# Fitting a minibinder to a DUF4258 protein

A tyrosine sits on a strand of this target, in a site rich in lysines and arginines. The target is a DUF4258 domain-containing protein from the DPANN group, and the binder was a helical miniprotein of 85 residues. Every structure and outcome here was computed, and none was measured.

Target sequence: MTKDYSEELKELIDKYKEKGFEWGKPIDYLEFRNGCSKEDMEREILDYDNVEFVEKQKEQGKTRYKLYFLYSSKTGRVYVIKFTEKIRIITVYPIGRQTLKNYKRKFKKV

Starting binder: MSEEEKVIEEVLAYLEKNVKEDKDAVEKMKELVEKEGLSLEQFAELAMKEADKTGDSDIYQGAIEAQAFVEDPKKGREAFDKLKQ

Predicted complex (target, then binder):
Amino acid sequence: MTKDYSEELKELIDKYKEKGFEWGKPIDYLEFRNGCSKEDMEREILDYDNVEFVEKQKEQGKTRYKLYFLYSSKTGRVYVIKFTEKIRIITVYPIGRQTLKNYKRKFKKV
Amino acid sequence: MSEEEKVIEEVLAYLEKNVKEDKDAVEKMKELVEKEGLSLEQFAELAMKEADKTGDSDIYQGAIEAQAFVEDPKKGREAFDKLKQ
Repeated sequence: MTKDYSEELKELIDKYKEKGFEWGKPIDYLEFRNGCSKEDMEREILDYDNVEFVEKQKEQGKTRYKLYFLYSSKTGRVYVIKFTEKIRIITVYPIGRQTLKNYKRKFKKV
Repeated sequence: MSEEEKVIEEVLAYLEKNVKEDKDAVEKMKELVEKEGLSLEQFAELAMKEADKTGDSDIYQGAIEAQAFVEDPKKGREAFDKLKQ
């Protein structure tokens, strides 16, 4: 059973929200892929009460968080972020069939 | 050669060109594709696992494009062609 790190994420967002965001990849590509603006994505991250599930990844001495937002039974968004001097957005992608299948396998047995 | 095999080869070429520090992950993916004959869905899952392991933004981008192709080949092809420009 995979642990939900939403409470830890909320504390980190509160700590870093005044420091702002930085983006690791071209923003125009991510806006195109997700069909939404940079501002909408930043607002959604800051509105963490709506997050469905938070996965914590601790790999190669680095800590990253995957934030899962579900908009329907078939749609949603995943943010991959880390906390450096700011909230760094590594990538963002829409939830599709494969991501939803993997999410259900990992998390629905709660 | 199937469309799925073409997409896998194109994503691997993108990764070979753009990934700088996590070349071992790219080589691992290439070896598995050659040895196992992965479907596009299997490749996308492998690529996402390697992206999660490394945190490499370019590996994430390749994994995302492969996933997009699985979900909607027409939109995936259009978007991926823009990325390569």

That tyrosine is target Y93. In the starting model, the binder's third helix reached it and the nearby target residues Q57, R64 and K66. The fourth helix ran past target K25, Y29, R33 and I90, and the fifth met target Y29 and F32. Each trial made a pair of edits to the parent sequence, meaning the best binder up to that point.

## 1. E45R and G55I

Binder E45, in the third helix, grazed target Q98 and N102, while G55, in the following loop, brushed target R64 and I90. The pair seemed to hurt predicted binding.

R45 found no steady partner, and I55 packed against target E59, K62 and R64. The binder shifted, gaining some contacts through its fourth helix but separating M48 from target Y93 and D52 from target Q57. Bulk in the loop may have displaced it.

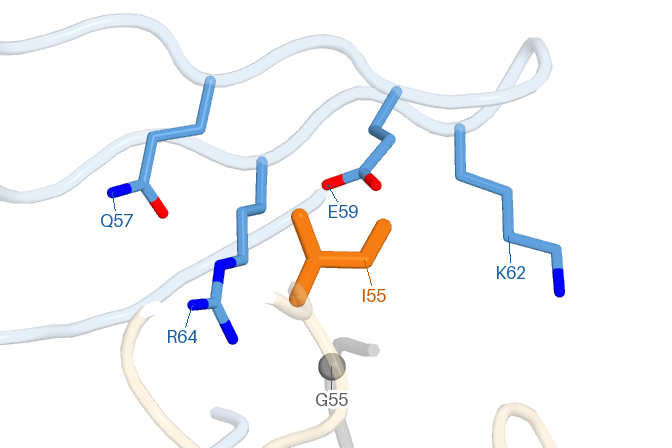
G55I near target E59, K62 and R64, with the old side chain in gray, the new one in orange and target residues in blue. These views use one predicted model apiece and draw its polar contacts as dashes; the description keeps to bonds found in a majority of the models.

## 2. K53D and S57E

Binder K53, in the third helix, made a backbone hydrogen bond to target R64, and S57, in the fourth, rested on target K25. Predicted binding was reduced after these edits.

E57 formed a salt bridge with target R88 and packed on target I90. However, D53 only skimmed target E59 and R64, and binder D52 lost its hydrogen bond to target Q57. Those losses may have outweighed the new charge pair.

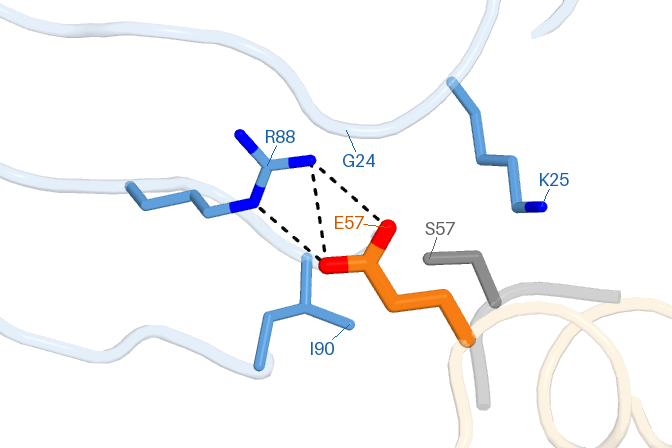
S57E beside target G24, K25, R88 and I90.

## 3. D52Y and G55L

Binder D52, in the third helix, packed against and hydrogen-bonded to target Q57, made a backbone hydrogen bond to target R64, and formed a salt bridge with target K66. G55 lay lightly against target R64 and I90. Predicted affinity for the variant fell sharply.

No reliable pose emerged. Tyrosine removes the charge that paired with K66, and both edits add bulk, so either could have disturbed the fit.

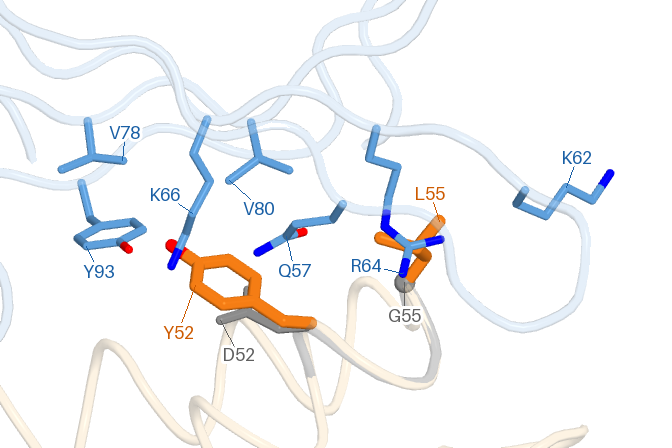
D52Y and G55L laid onto the parent's pose, near target Q57, R64 and K66.

## 4. I64F and A79R

Binder I64, in the fourth helix, packed against target R33, T91 and Y93. A79, in the fifth, touched target F32. The variant was a weaker predicted binder than the parent sequence.

Its placement was uncertain. A phenyl ring may have crowded the space beside Y93, or the added arginine may have been unwelcome on so positive a surface.

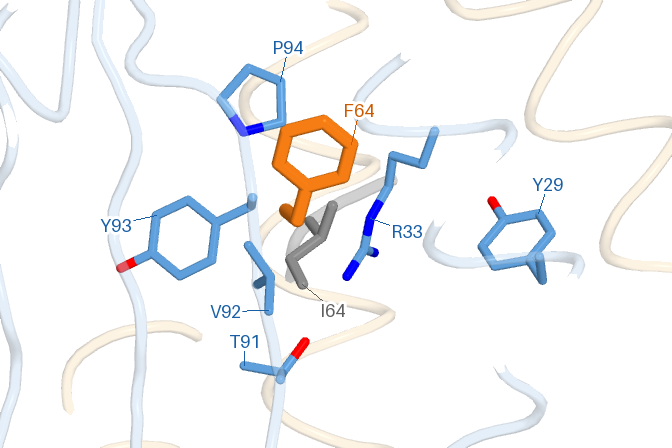
I64F among target Y29, R33, T91 and Y93.

## 5. D52K and A79D

These edits reversed the charge of binder D52, the partner of target K66, and put an acid at A79, against target F32. In the model, they greatly reduced affinity.

The binder had no well-defined position. A lysine would be expected to repel K66, and aspartate is a poor partner for an aromatic face.

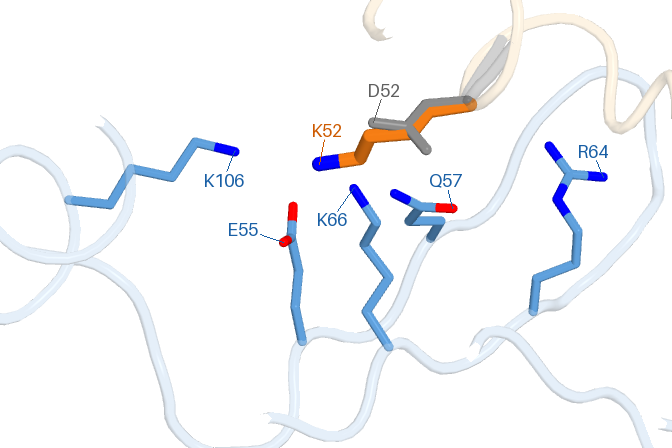
D52K laid onto the parent's pose, near target Q57, R64 and K66.

## 6. E41D and D58P

Binder E41, in the third helix, formed salt bridges with target R97 and K101 and a backbone hydrogen bond to target Q98. D58, early in the fourth helix, paired with target K25. The predicted association was far weaker than with the parent sequence.

No trustworthy complex was obtained. Aspartate has less reach than glutamate, while proline removes a charge and constrains the backbone. Either might explain the loss.

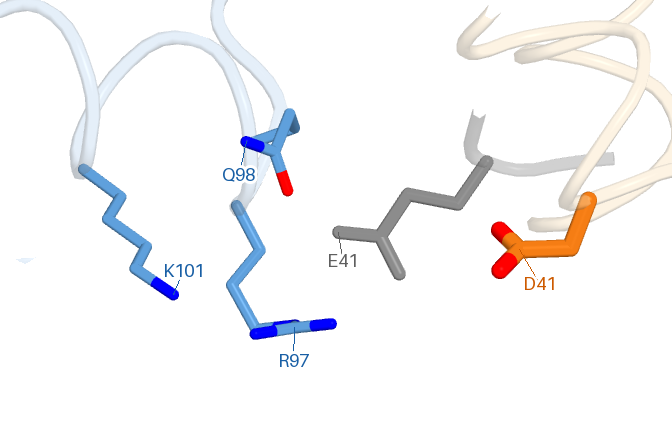
E41D beside target R97, Q98 and K101.

## 7. A44D and M48V

Both positions lie in the binder's third helix, where A44 had no lasting target contact and M48 lay against target Y93. The edits appeared to do considerable harm to predicted binding.

The pose was unresolved. Valine is shorter than methionine and may not reach the ring, and both new residues favor helices less than those they replaced.

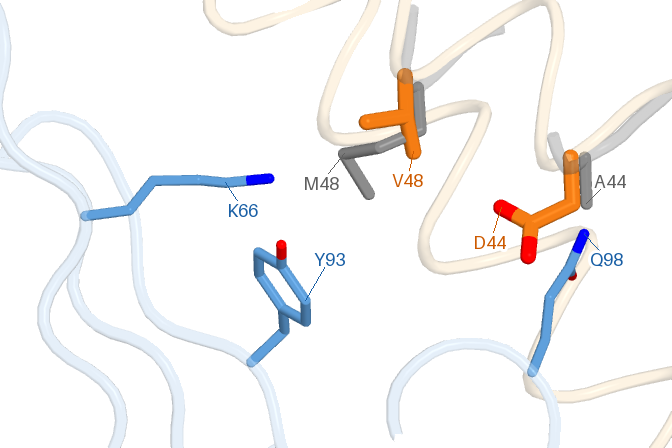
M48V and A44D laid onto the parent's pose, near target K66, Y93 and Q98.

## 8. D52E and V70I

Each edit added a carbon: one to binder D52, facing target Q57, R64 and K66, and one to V70, which grazed target R97 from the fourth helix. Computed binding was much reduced.

No dependable pose was found. Since glutamate keeps the charge, length may matter at binder position 52, although V70I could also be responsible.

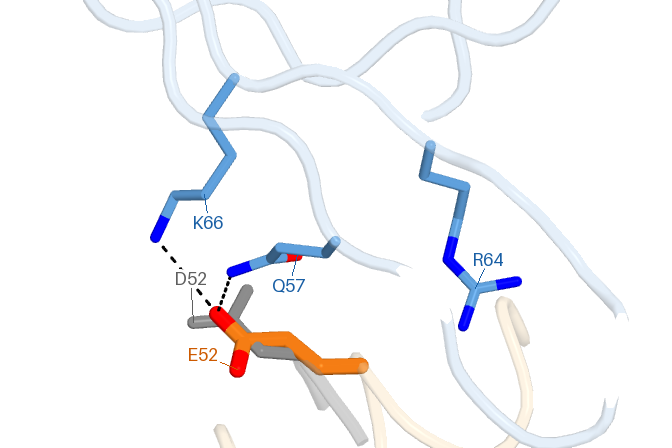
D52E beside target Q57, R64 and K66.

## 9. D52Y and D58Q

Binder D52 and D58 formed salt bridges with target K66 and K25, respectively, and both were replaced by neutral residues. Predicted affinity dropped steeply.

The model could not place the binder with confidence. Losing negative charge opposite these lysines is a plausible cause.

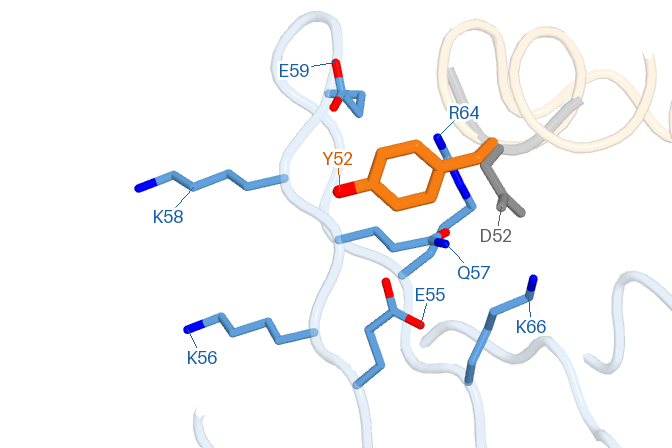
D52Y laid onto the parent's pose, near target Q57, R64 and K66.

## 10. S57T and A68K

In the binder's fourth helix, S57 rested on target K25, and A68 just reached target R33. This variant was predicted to be a much weaker binder.

Its position on the target was unclear. Lysine would bring positive charge close to R33, and threonine's branch might sit awkwardly in the helix.

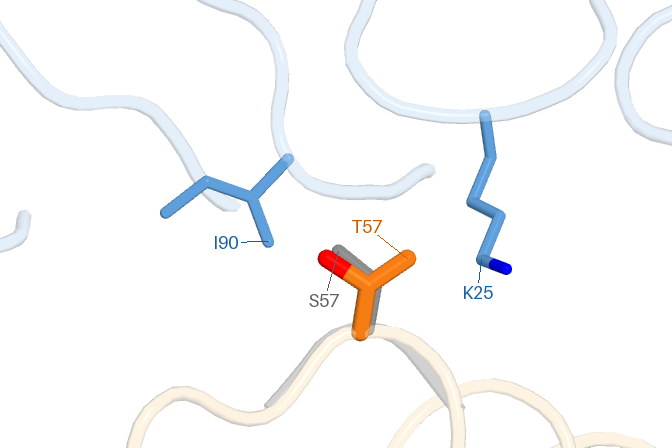
S57T laid onto the parent's pose, near target K25 and I90.

## 11. Q61L and I64D

Binder Q61 leaned on target Y29, and I64, a helical turn away, packed against target R33, T91 and Y93. Together the edits enhanced predicted affinity, and the variant became the parent sequence.

L61 packed against target K25 as well as Y29. D64 formed a salt bridge with R33 and still touched Y93. Binder S57 gained a hydrogen bond to the backbone of target I90, while binder E65 lost its bridge to R33 and A79 eased away from target F32.

Leucine probably suits the aromatic ring and the lysine's hydrocarbon stem, and aspartate suits the arginine. Neither edit was tested alone, so the credit is shared.

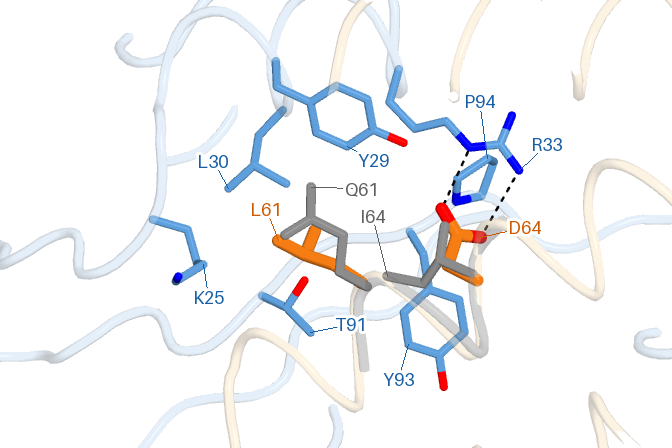
I64D and Q61L among target K25, Y29, R33 and Y93.

## 12. D52E and E65D

These edits lengthened binder D52, opposite target Q57 and K66, and shortened E65, which hydrogen-bonded to target Y29 from the fourth helix. The modelled interaction was much weaker than in the new parent sequence.

No convincing pose resulted. The net charge was unchanged, which points toward side-chain reach or helix stability.

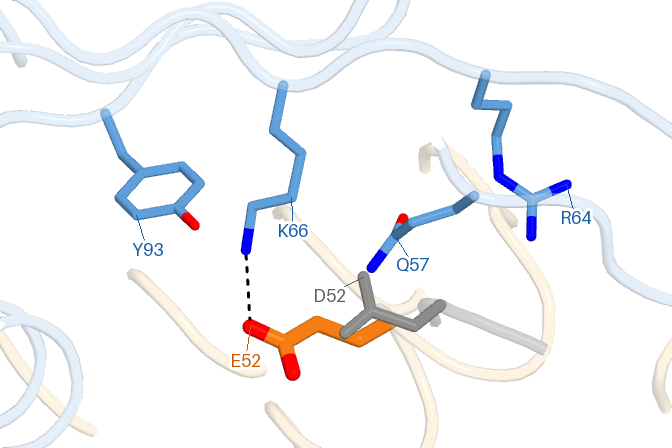
D52E near target Q57, R64, K66 and Y93.

## 13. M48T and D52Q

Binder M48 covered target Y93, and D52 held its salt bridge with target K66. Replacing them seemed to damage predicted binding severely.

The binder's placement was unreliable. Threonine offers the ring less nonpolar surface, and glutamine can hydrogen-bond but cannot form a salt bridge, so both contacts may have suffered.

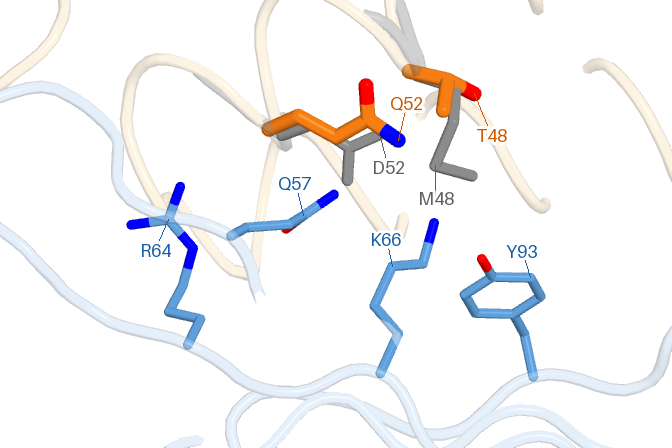
D52Q and M48T laid onto the parent's pose, near target Q57, K66 and Y93.

## 14. D52R and Y60G

Binder D52 faced target K66, while Y60, in the fourth helix, lay across target V80, I90 and T91. Predicted binding fell a long way after these edits.

No clear pose emerged. Arginine would set like charges together, and glycine would uncover a largely nonpolar patch while loosening the helix.

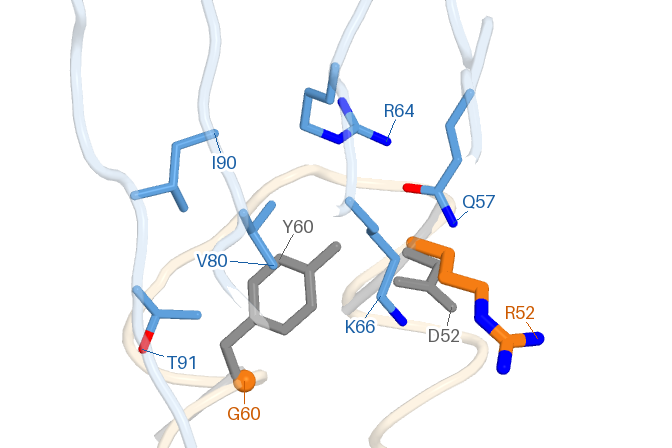
D52R and Y60G laid onto the parent's pose, near target K66, V80, I90 and T91.

## 15. S57E and A79V

Binder S57 touched target K25 and hydrogen-bonded to the backbone of target I90. A79 sat loosely beside target Y29, F32 and R33. Predicted affinity rose sharply, and both edits were carried into the parent sequence.

E57 formed a salt bridge with target R88 and packed against target G24, K25 and I90. V79 settled against Y29 and R33. Hydrogen bonds also appeared between binder Y60 and target Q57, and, through the backbone, between binder E41 and target Q98.

Glutamate's reach and valine's modest bulk plausibly filled out the interface. S57E had also bridged to R88 in trial 2, where predicted binding fell, so the accompanying edit or the different parent evidently mattered.

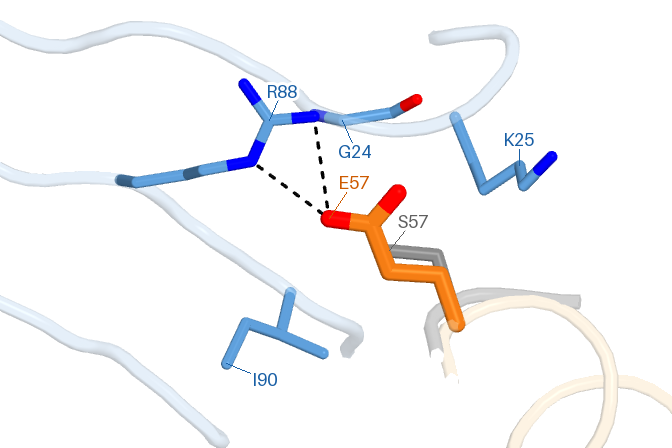
S57E beside target G24, K25, R88 and I90.

## 16. A68T and V70A

In the fourth helix, binder A68 brushed target R33, and V70 made a backbone hydrogen bond to target R97. The variant was a far weaker binder in the prediction.

T68 gained a hydrogen bond to R33, but A70 kept no steady contact. Binder E41, E45 and E71 also lost polar links to target Q98, R105 and R97, respectively. This edge of the interface apparently loosened by more than the new bond could offset.

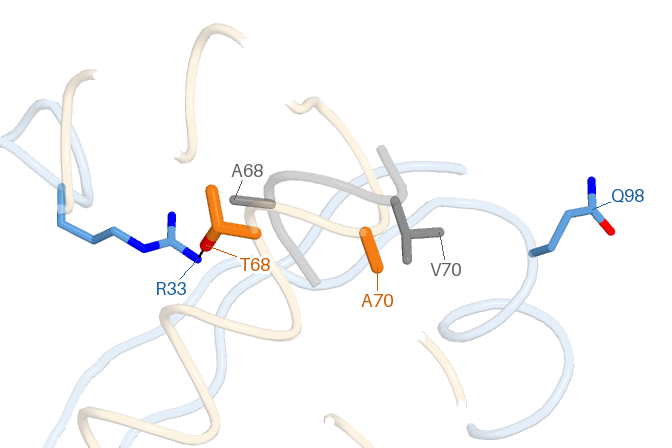
A68T and V70A near target R33 and Q98.

## 17. D52E and E65L

Binder D52 engaged target Q57, R64 and K66, while E65 now only grazed target Y29. The edits caused a large loss of predicted affinity.

E52 kept the aspartate's contacts, and L65 packed on Y29. Binder D64 and E71 gained contacts with target R33, but the links from binder E41, E45 and Y60 to target Q98, R105 and Q57 disappeared. The longer acid may have kept its partners at the expense of the wider fit, though the local contacts alone do not explain the drop.

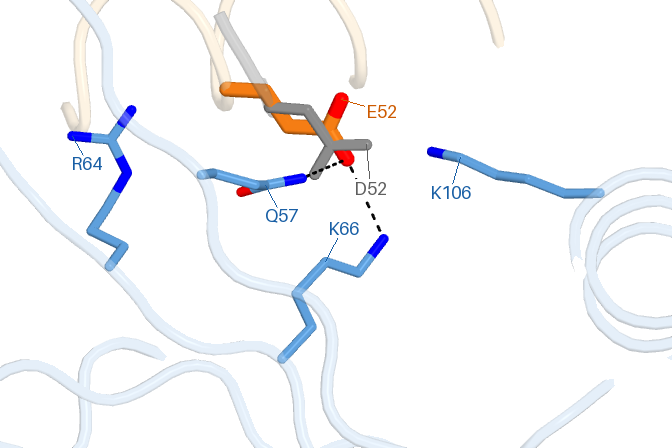
D52E near target Q57, R64, K66 and K106.

## What this target wants

The best design came from trial 15 and carried S57E, Q61L, I64D and A79V. Its predicted binding was far better than the starting binder's, with a confidently modelled interface.

Final binder: MSEEEKVIEEVLAYLEKNVKEDKDAVEKMKELVEKEGLSLEQFAELAMKEADKTGDEDIYLGADEAQAFVEDPKKGREVFDKLKQ

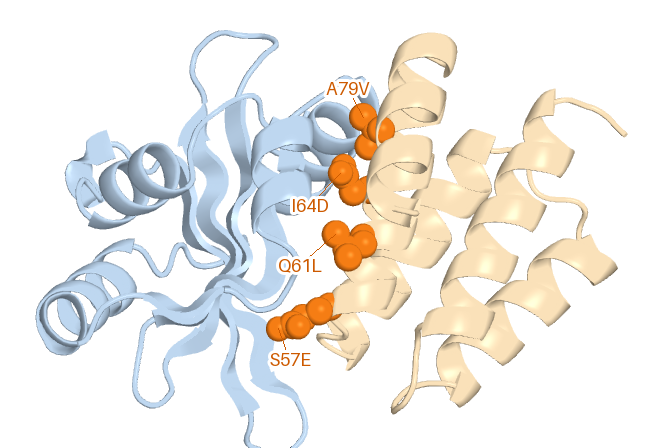
The final complex, with the target in pale blue, the binder in pale orange and the changed side chains as orange spheres.

The predictions favor acids placed opposite the target's basic residues. Binder E41 paired with target K101, E45 with R105, D52 with K66, E57 with R88, D58 with K25 and D64 with R33. Aspartate looks the safest choice at binder position 52: every replacement, even glutamate, came with a large predicted loss, although always alongside a second edit.

Between those charges, the predictions favor nonpolar packing: binder M48 on target Y93, Y60 across target V80, I90 and T91, and L61, V79 and L83 around target Y29. At the edge, binder Q67, V70 and E71 supplied hydrogen bonds to the target stretch from R97 to T99.

They argue against adding positive charge, shrinking binder M48, Y60 or V70, and putting bulk at G55, though each of these was tested only within a pair. They also suggest judging the whole interface, because a new contact often came with losses elsewhere.